Mutating an antibody Fv against an IraD/Gp25-like domain

A lysine projects from a strand of the target, in the middle of a site that also includes several arginines and one face of a helix. The target is an IraD/Gp25-like domain-containing protein from Persephonella hydrogeniphila, and the sequence shown may be a single domain of it. The binder was an antibody Fv, with VH and VL each numbered sequentially along the chain. All structures were computed, and every change in binding reflects a model's assessment of the interface rather than a measurement.

Target: MMLKTEFQNLLEDINQSIDVILFTRKGEKIFEPEFGCGIWELLDRGIEQVPVLIASVYDALNKWEKRIRVDKVKINSFEPNTGQVSIEIYYTMRNNNERGIYRGNLS

Starting Fv: VH: EVQLVQSGAEVKKPGDSLKISCKGSGYTFTDHGIGWVRQKPGKGLEWMGIIDPDDLETRYSPSSLGQVSISVDKSISTAYLQWSSLKASDTAMYYCARALGRVTVGIGQGRFDYWGQGTLVTVSS VL: QSVLTQPPSVSAAPGQKVTISCSGSNSNIGRYDVSWYQQLPETAPKLLIYEDSRRPSGIPDRFSGSKSGTSATLGITGLQTGDEADYYCGTGDFSLAAEVFGTGTKVTVL

This is the structural model for those sequences.
């Protein structure tokens, strides 16, 4: 049985990991150039198709955060002129089937 | 205990409408997608589509798009599969199945942990 | 026509091992988790394996799953007459934007 404090720490660690993955542009880490999320290249090219943006987020998280199964990626708002993306990630921890939610604003 | 209970067998004629149901119990209905899977006589499983009951986001297989309608009634934890005009080729066993979690349209997430007992639909003249 | 190909049938004596292949592509098995389902005669499918190799509660460890590249494998050891069923792999497919099942494999216990 996992203590409440240990569970909350795990959730915070996972959400911090998600944040790092989403906010890292591929190529930014010199010794691990594939690490990160491809969404930044799409936004740079002016890609506005939400399903394409969602797929890039799924690919990054599936590759780099193995502790979770990504259940749903929601883009709540997208500002093409500023590149701001409001996103929610619903996920399930693979080892205990507990749920988590990441909320973030990509700019 | 998680259960998916489907409506009973149907014998229909070409051109008839039909709505079959799948009632979920033993879990929070809006936390899990509901998929529909058909199995024609002597054939394998074929995914027809899936719905997220929380936001009603729905995806159909190419062969099902425009042929059937998937819907839910959250107040009674029930999913539906509906035809406006049945064809003889719609003769099949229809299963509902629960996804492991919420679902996103266009992404491979159809991992089905609980299945209904099936609804046999026979369409003949 | 399914994009996931399985052998139509396999057979073995009680106590033996069978393996069932599921051949796909980078659009499906190479991209998404694989599940396996057992369908006993006249019954609904039941989940045997998810996330390539994990077993749900209540599934004995003589059922195993693995994946390499674009191919997945279900293994059944200690074969029993109650294992006589159809077995399906399942996963998503990116190009179809859909879920897909394999063609199915009938396991016969000799």
């Amino acid at each position: 049985m996992m203590l409440k404090t240990e569970f909350q720490n795990l959730l915070e660690d996972i959400n911090q990991s998600i944040d790092v993955i989403l906010f890292t542009r591929k190529g930014e880490k010199i010794f691990e150039p594939e690490f990160g999320c491809g969404i930044w290249e799409l936004l740079d090219r002016g890609i506005e198709q939400v399903p394409v943006l969602i797929a890039s987020v799924y690919d990054a998280l599936n590759k780099w955060e193995k502790r979770i199964r990504v259940d749903k990626v929601k883009i709540n708002s997208f500002e093409p002129n500023t590149g701001q993306v409001s996103i929610e990630i619903y996920y399930t921890m693979r080892n205990n089937n507990e749920r988590g939610i990441y909320r973030g604003n990509l700019s | 205990e998680v259960q998916l209970v489907q409506s009973g067998a149907e014998v229909k004629k070409p051109g008839d409408s039909l709505k079959i149901s799948c009632k979920g119990s033993g879990y929070t209905f809006t936390d899990h997608g509901i998929g529909w899977v058909r199995q024609k006589p002597g054939k394998g499983l074929e995914w027809m589509g899936i719905i997220d009951p929380d936001d009603l986001e729905t995806r159909y297989s190419p062969s099902s798009l425009g042929q059937v309608s998937i819907s839910v009634d959250k107040s009674i934890s029930t999913a539906y599969l509906q035809w406006s005009s049945l064809k003889a080729s719609d003769t099949a066993m229809y299963y509902c199945a629960r996804a492991l979690g919420r679902v996103t349209v266009g992404i491979g997430q159809g991992r089905f942990d609980y299945w209904g007992q099936g609804t046999l639909v026979t369409v003949s003249s | 026509q399914s994009v996931l190909t399985q052998p139509p049938s396999v057979s073995a004596a009680p106590g033996q091992k069978v393996t069932i292949s599921c051949s796909g592509s980078n659009s499906n098995i190479g991209r998404y988790d694989v599940s396996w389902y057992q369908q006993l005669p006249e019954t609904a499918p039941k989940l045997l394996i998810y996330e390539d190799s994990r077993r749900p509660s209540g599934i004995p460890d003589r059922f195993s799953g693995s994946k390499s590249g674009t191919s997945a494998t279900l293994g059944i050891t200690g074969l029993q007459t109650g294992d006589e069923a159809d077995y399906y792999c399942g996963t998503g497919d990116f190009s179809l934007a859909a879920e897909v099942f394999g063609t199915g494999t009938k396991v016969t216990v000799l």

In the starting model, that lysine, Lys72, formed salt bridges with VH Asp52, Asp55 and Glu57 in CDR-H2. CDR-H3 ran alongside target Arg69 and Asp71 to Val73 and reached Tyr58 on the helix. VH Asp31 and His32 met target Arg99, while VL Asp33 and Glu51 paired with target Arg94 and VL Arg31 with target Asp59. Each round tested a mutation in the parent sequence, meaning the best design up to that point.

In the first round, VH Asp113→Glu in CDR-H3 was predicted to weaken binding severely. The aspartate had no stable contact with the target, yet the glutamate variant could not be placed with confidence, so the contacts offered no explanation. An acid at the base of this loop often helps set its shape, and an extra methylene may have disturbed that support. Asp113 was kept.

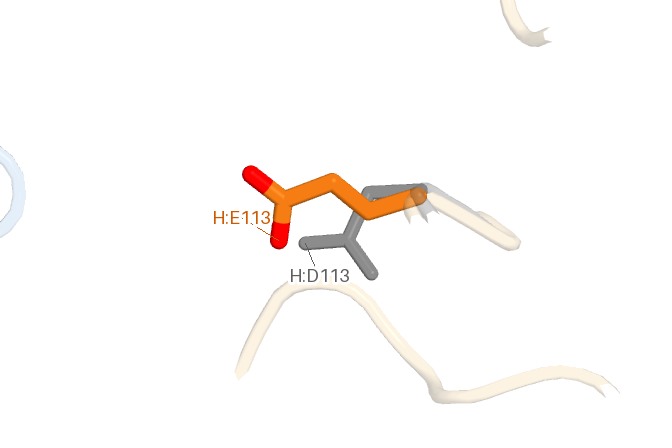
VH Asp113→Glu laid onto the parent's pose, with no target residue near enough to draw; close-ups show the old side chain in gray, the new in orange and target residues in blue. These views use one predicted model apiece and draw its polar contacts as dashes; a bond that most other predictions lack is treated as absent in the text.

VH Arg102→Tyr, also in CDR-H3, greatly underperformed the parent sequence in silico. The arginine lay against target Lys72, close to the positive charges of both Lys72 and Lys74. Tyrosine removed that apparent repulsion but left the model without a reliable binding mode. The long, flexible arginine may have fitted along the lysine in a way that a rigid ring could not, and it stayed.

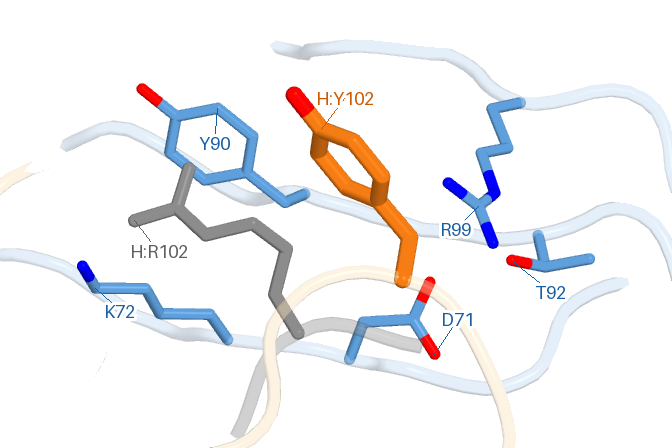
VH Arg102→Tyr with target Asp71, Lys72, Tyr90, Thr92 and Arg99.

The next round tested VL Glu51→Trp in CDR-L2, which was predicted to diminish binding sharply. Glu51 formed salt bridges with target Arg69 and Arg94 and also rested against Arg94. Tryptophan can stack on arginine, but it cannot balance the charge, and no dependable complex emerged. The mutation was discarded.

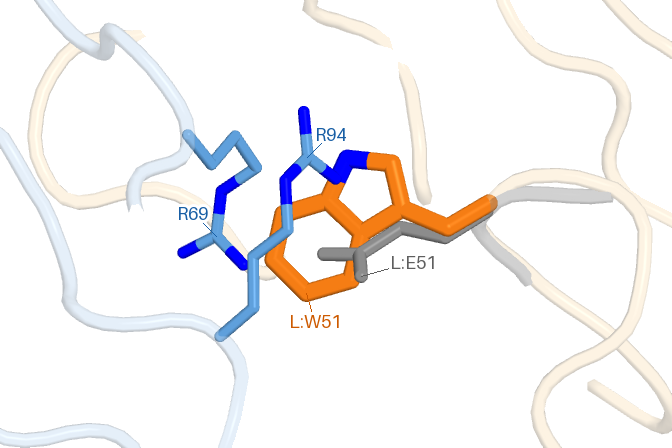
VL Glu51→Trp laid onto the parent's pose, with target Arg69 and Arg94.

VH Arg111→Gln in CDR-H3 was predicted to strengthen binding. The original side chain pressed against target Arg69, bringing positive charges together, whereas the shorter, neutral glutamine only grazed it. Relief of repulsion probably outweighed the lost packing. This variant became the parent sequence.

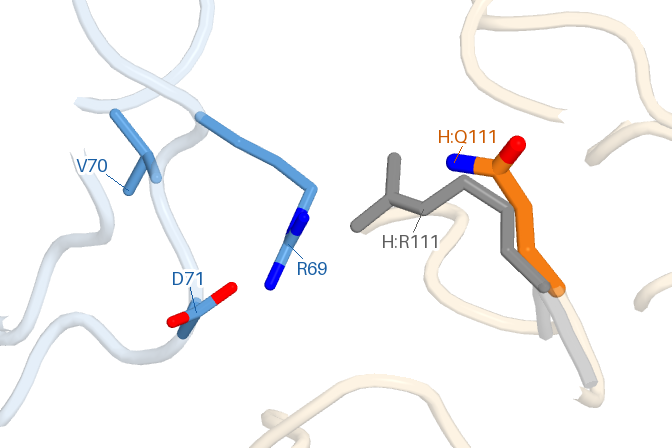
VH Arg111→Gln with target Arg69, Val70 and Asp71.

With VL Arg54→Glu in CDR-L2, predicted binding weakened dramatically. In the new parent, this arginine lay against target Arg94 and hydrogen-bonded to Asn95, both in a loop. An acid might seem a better neighbor for Arg94, but the variant's position on the target was uncertain. Glutamate lacks arginine's reach and hydrogen-bond donors, and it may also have crowded negative charge near VL Glu51. Arg54 was retained.

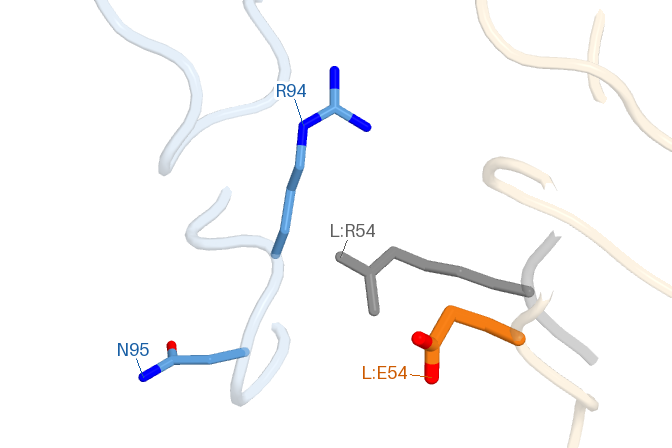
VL Arg54→Glu with target Arg94 and Asn95.

VH Leu100→Phe in CDR-H3 underperformed by a wide margin in silico. Like the leucine, the phenylalanine packed against target Arg69, and its backbone added a hydrogen bond to target Arg99. These contacts did not account for the decline, although the larger ring may have fitted the space poorly. Leucine remained.

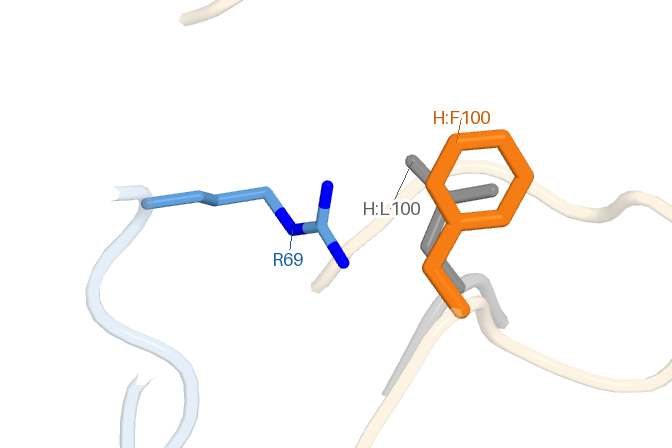
VH Leu100→Phe with target Arg69.

Further along CDR-H3, VH Thr104→Phe was predicted to diminish binding heavily. Threonine sat against target Lys72 and hydrogen-bonded to the backbone of Val73. Phenylalanine has no hydroxyl for that bond and needs much more room, either of which could explain why the model found no convincing arrangement. The parent sequence was unchanged.

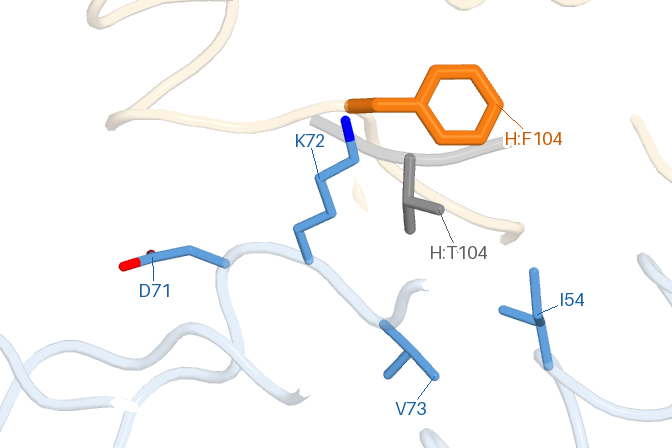
VH Thr104→Phe with target Ile54, Asp71, Lys72 and Val73.

A large predicted weakening of binding followed VL Asp33→Ser in CDR-L1. Aspartate formed a salt bridge with target Arg94, while serine made no lasting contact with the target. The neighboring VL Tyr32 also lost its packing against target Tyr58, suggesting that the salt bridge had helped hold the loop in place. Asp33 was kept.

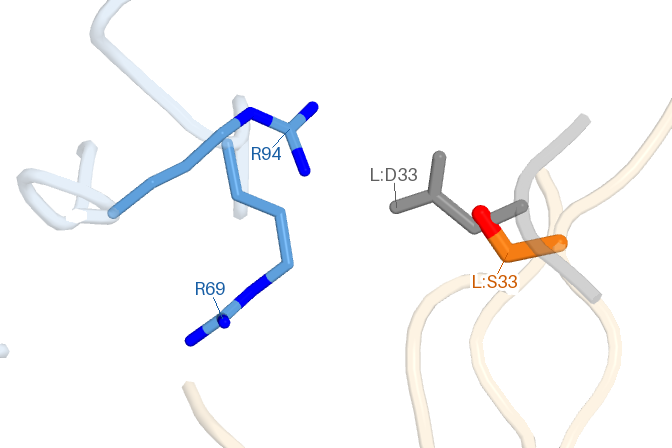
VL Asp33→Ser with target Arg69 and Arg94.

Returning to CDR-H3, VH Arg102→Asn fell far below the parent sequence in silico. Asparagine removed the charge near target Lys72 and Lys74 without introducing a ring, yet this variant too lacked a trustworthy docked structure. Bulk alone therefore seemed an unlikely explanation for the tyrosine result, and asparagine may have been too short to replace the packing on Lys72. It was not adopted.

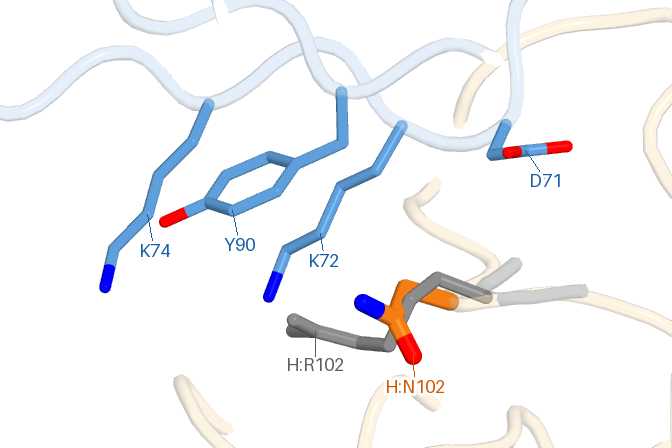
VH Arg102→Asn with target Asp71, Lys72, Lys74 and Tyr90.

VH Glu57→Leu in CDR-H2 was predicted to weaken binding greatly. Glu57 belonged to the acidic cluster around target Lys72, and leucine could not supply its salt bridge. Although VH Asp52 and Asp55 remained, the model no longer settled on a binding mode, which suggested that they could not compensate. The glutamate stayed.

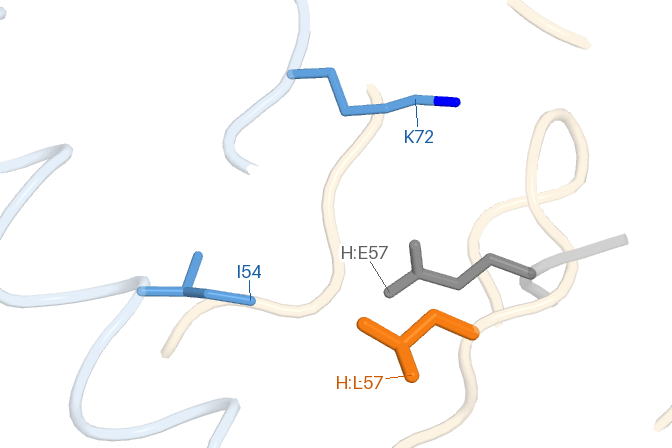
VH Glu57→Leu with target Ile54 and Lys72.

VL Glu51→Leu likewise brought a steep drop in predicted binding. Leucine is much closer to glutamate in size than tryptophan is, but it also gave up the salt bridges to target Arg69 and Arg94 and yielded no reliable complex. Together, the two mutations pointed to lost negative charge as the likely common cause. Glu51 was again retained.

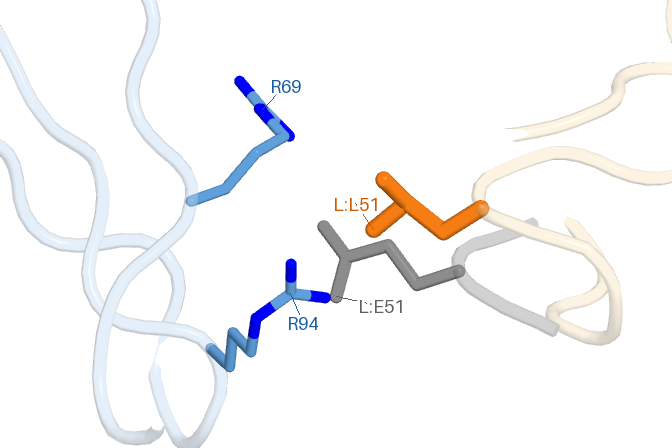
VL Glu51→Leu with target Arg69 and Arg94.

VH Gly110→Ala in CDR-H3 outperformed the parent sequence in silico. Neither residue made a persistent contact with the target, but hydrogen bonds appeared elsewhere, from the backbone of VH Leu100 to target Arg99 and from VH Gln109 to target Tyr58. Alanine restricts the backbone more than glycine does and may have steadied the loop. It was carried forward alongside Gln111.

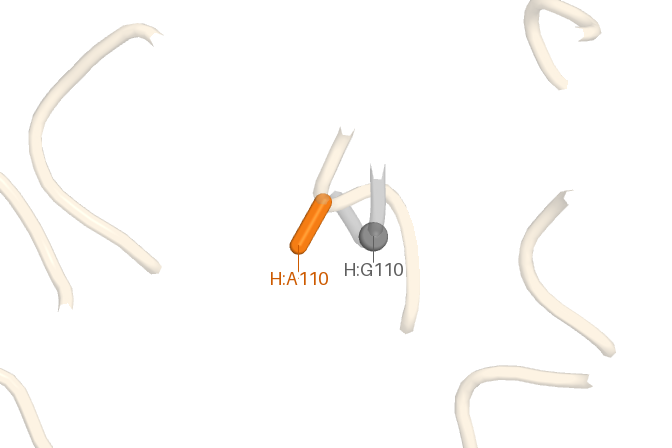
VH Gly110→Ala, with no target residue near enough to draw.

In this background, VH Arg102→Val was predicted to diminish binding drastically. The arginine still lay along target Lys72 and near Lys74, and with valine the Fv could not be confidently positioned. Aromatic, polar and small hydrophobic replacements had all fared badly, implying that arginine's length or its charged tip contributed more than the repulsion cost. Arg102 remained.

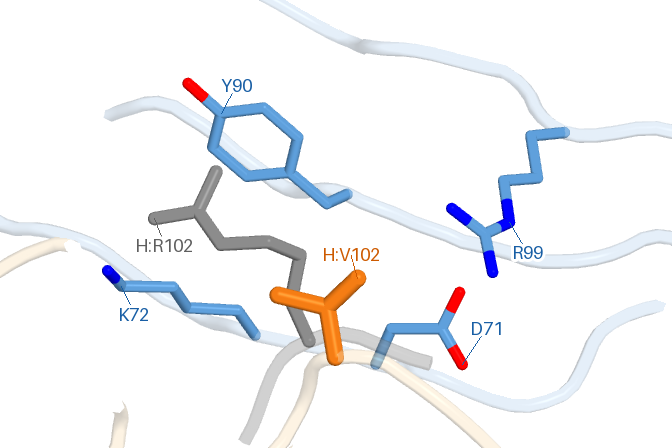
VH Arg102→Val with target Asp71, Lys72, Tyr90 and Arg99.

VL Glu99→Pro in CDR-L3 was predicted to boost binding. Neither side chain engaged the target consistently. The salt bridge between VH Asp31 and target Arg99, seen in the starting model, returned, while the hydrogen bonds that had arrived with Ala110 disappeared. This exchange did not clearly explain the gain, though proline may have stiffened CDR-L3 and subtly repositioned the neighboring loops. The mutation was kept.

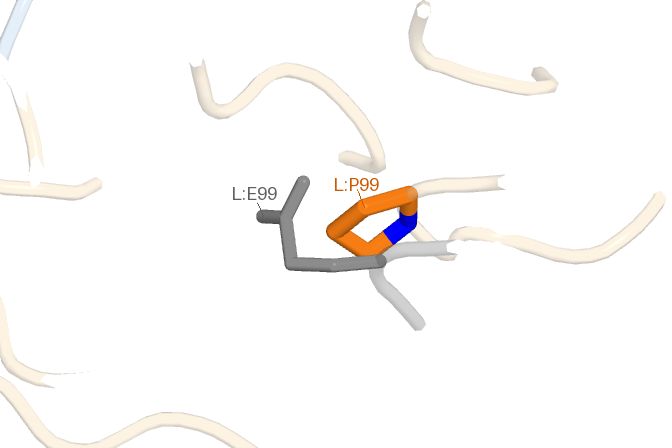
VL Glu99→Pro, with no target residue near enough to draw.

The best design thus combined VH Arg111→Gln, VH Gly110→Ala and VL Glu99→Pro. It far outperformed the starting Fv in silico, and its interface was predicted with confidence.

Final Fv: VH: EVQLVQSGAEVKKPGDSLKISCKGSGYTFTDHGIGWVRQKPGKGLEWMGIIDPDDLETRYSPSSLGQVSISVDKSISTAYLQWSSLKASDTAMYYCARALGRVTVGIGQAQFDYWGQGTLVTVSS VL: QSVLTQPPSVSAAPGQKVTISCSGSNSNIGRYDVSWYQQLPETAPKLLIYEDSRRPSGIPDRFSGSKSGTSATLGITGLQTGDEADYYCGTGDFSLAAPVFGTGTKVTVL

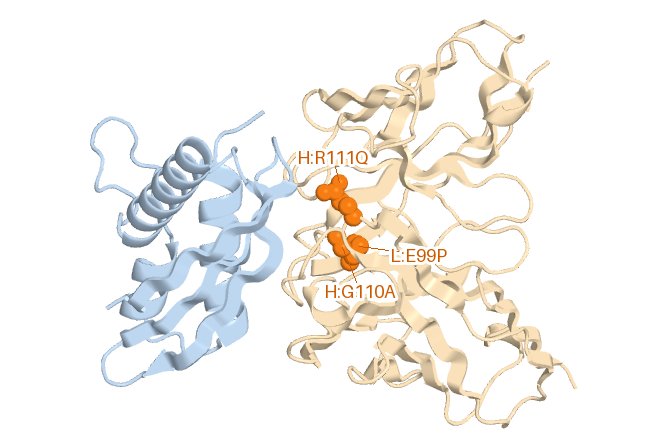
The whole final complex, with the target in pale blue, the Fv in pale orange and side chains that differ from the start as orange spheres.

The predictions favored a binder that met this target's basic residues with well-placed acids: VH Glu57, alongside Asp52 and Asp55, at Lys72; VL Glu51 between Arg69 and Arg94; and VL Asp33 at Arg94. They also favored leucine at VH 100 against Arg69 and a small hydroxyl-bearing residue at VH 104 beside the strand backbone. VH Asp31 and His32 at target Arg99, VH Ile107 on Ala55 and Tyr58, and VL Arg31 at Asp59 completed the modelled interface but were not tested.

Nearby like charges had to be judged individually, since the predictions preferred neutral glutamine at VH 111 but arginine at VH 102 and VL 54. Away from the interface, they favored alanine at VH 110 and proline at VL 99, both of which restrict a loop's backbone. They argued against neutralizing the interface acids, placing aromatic rings at the tested contact positions, or lengthening VH Asp113.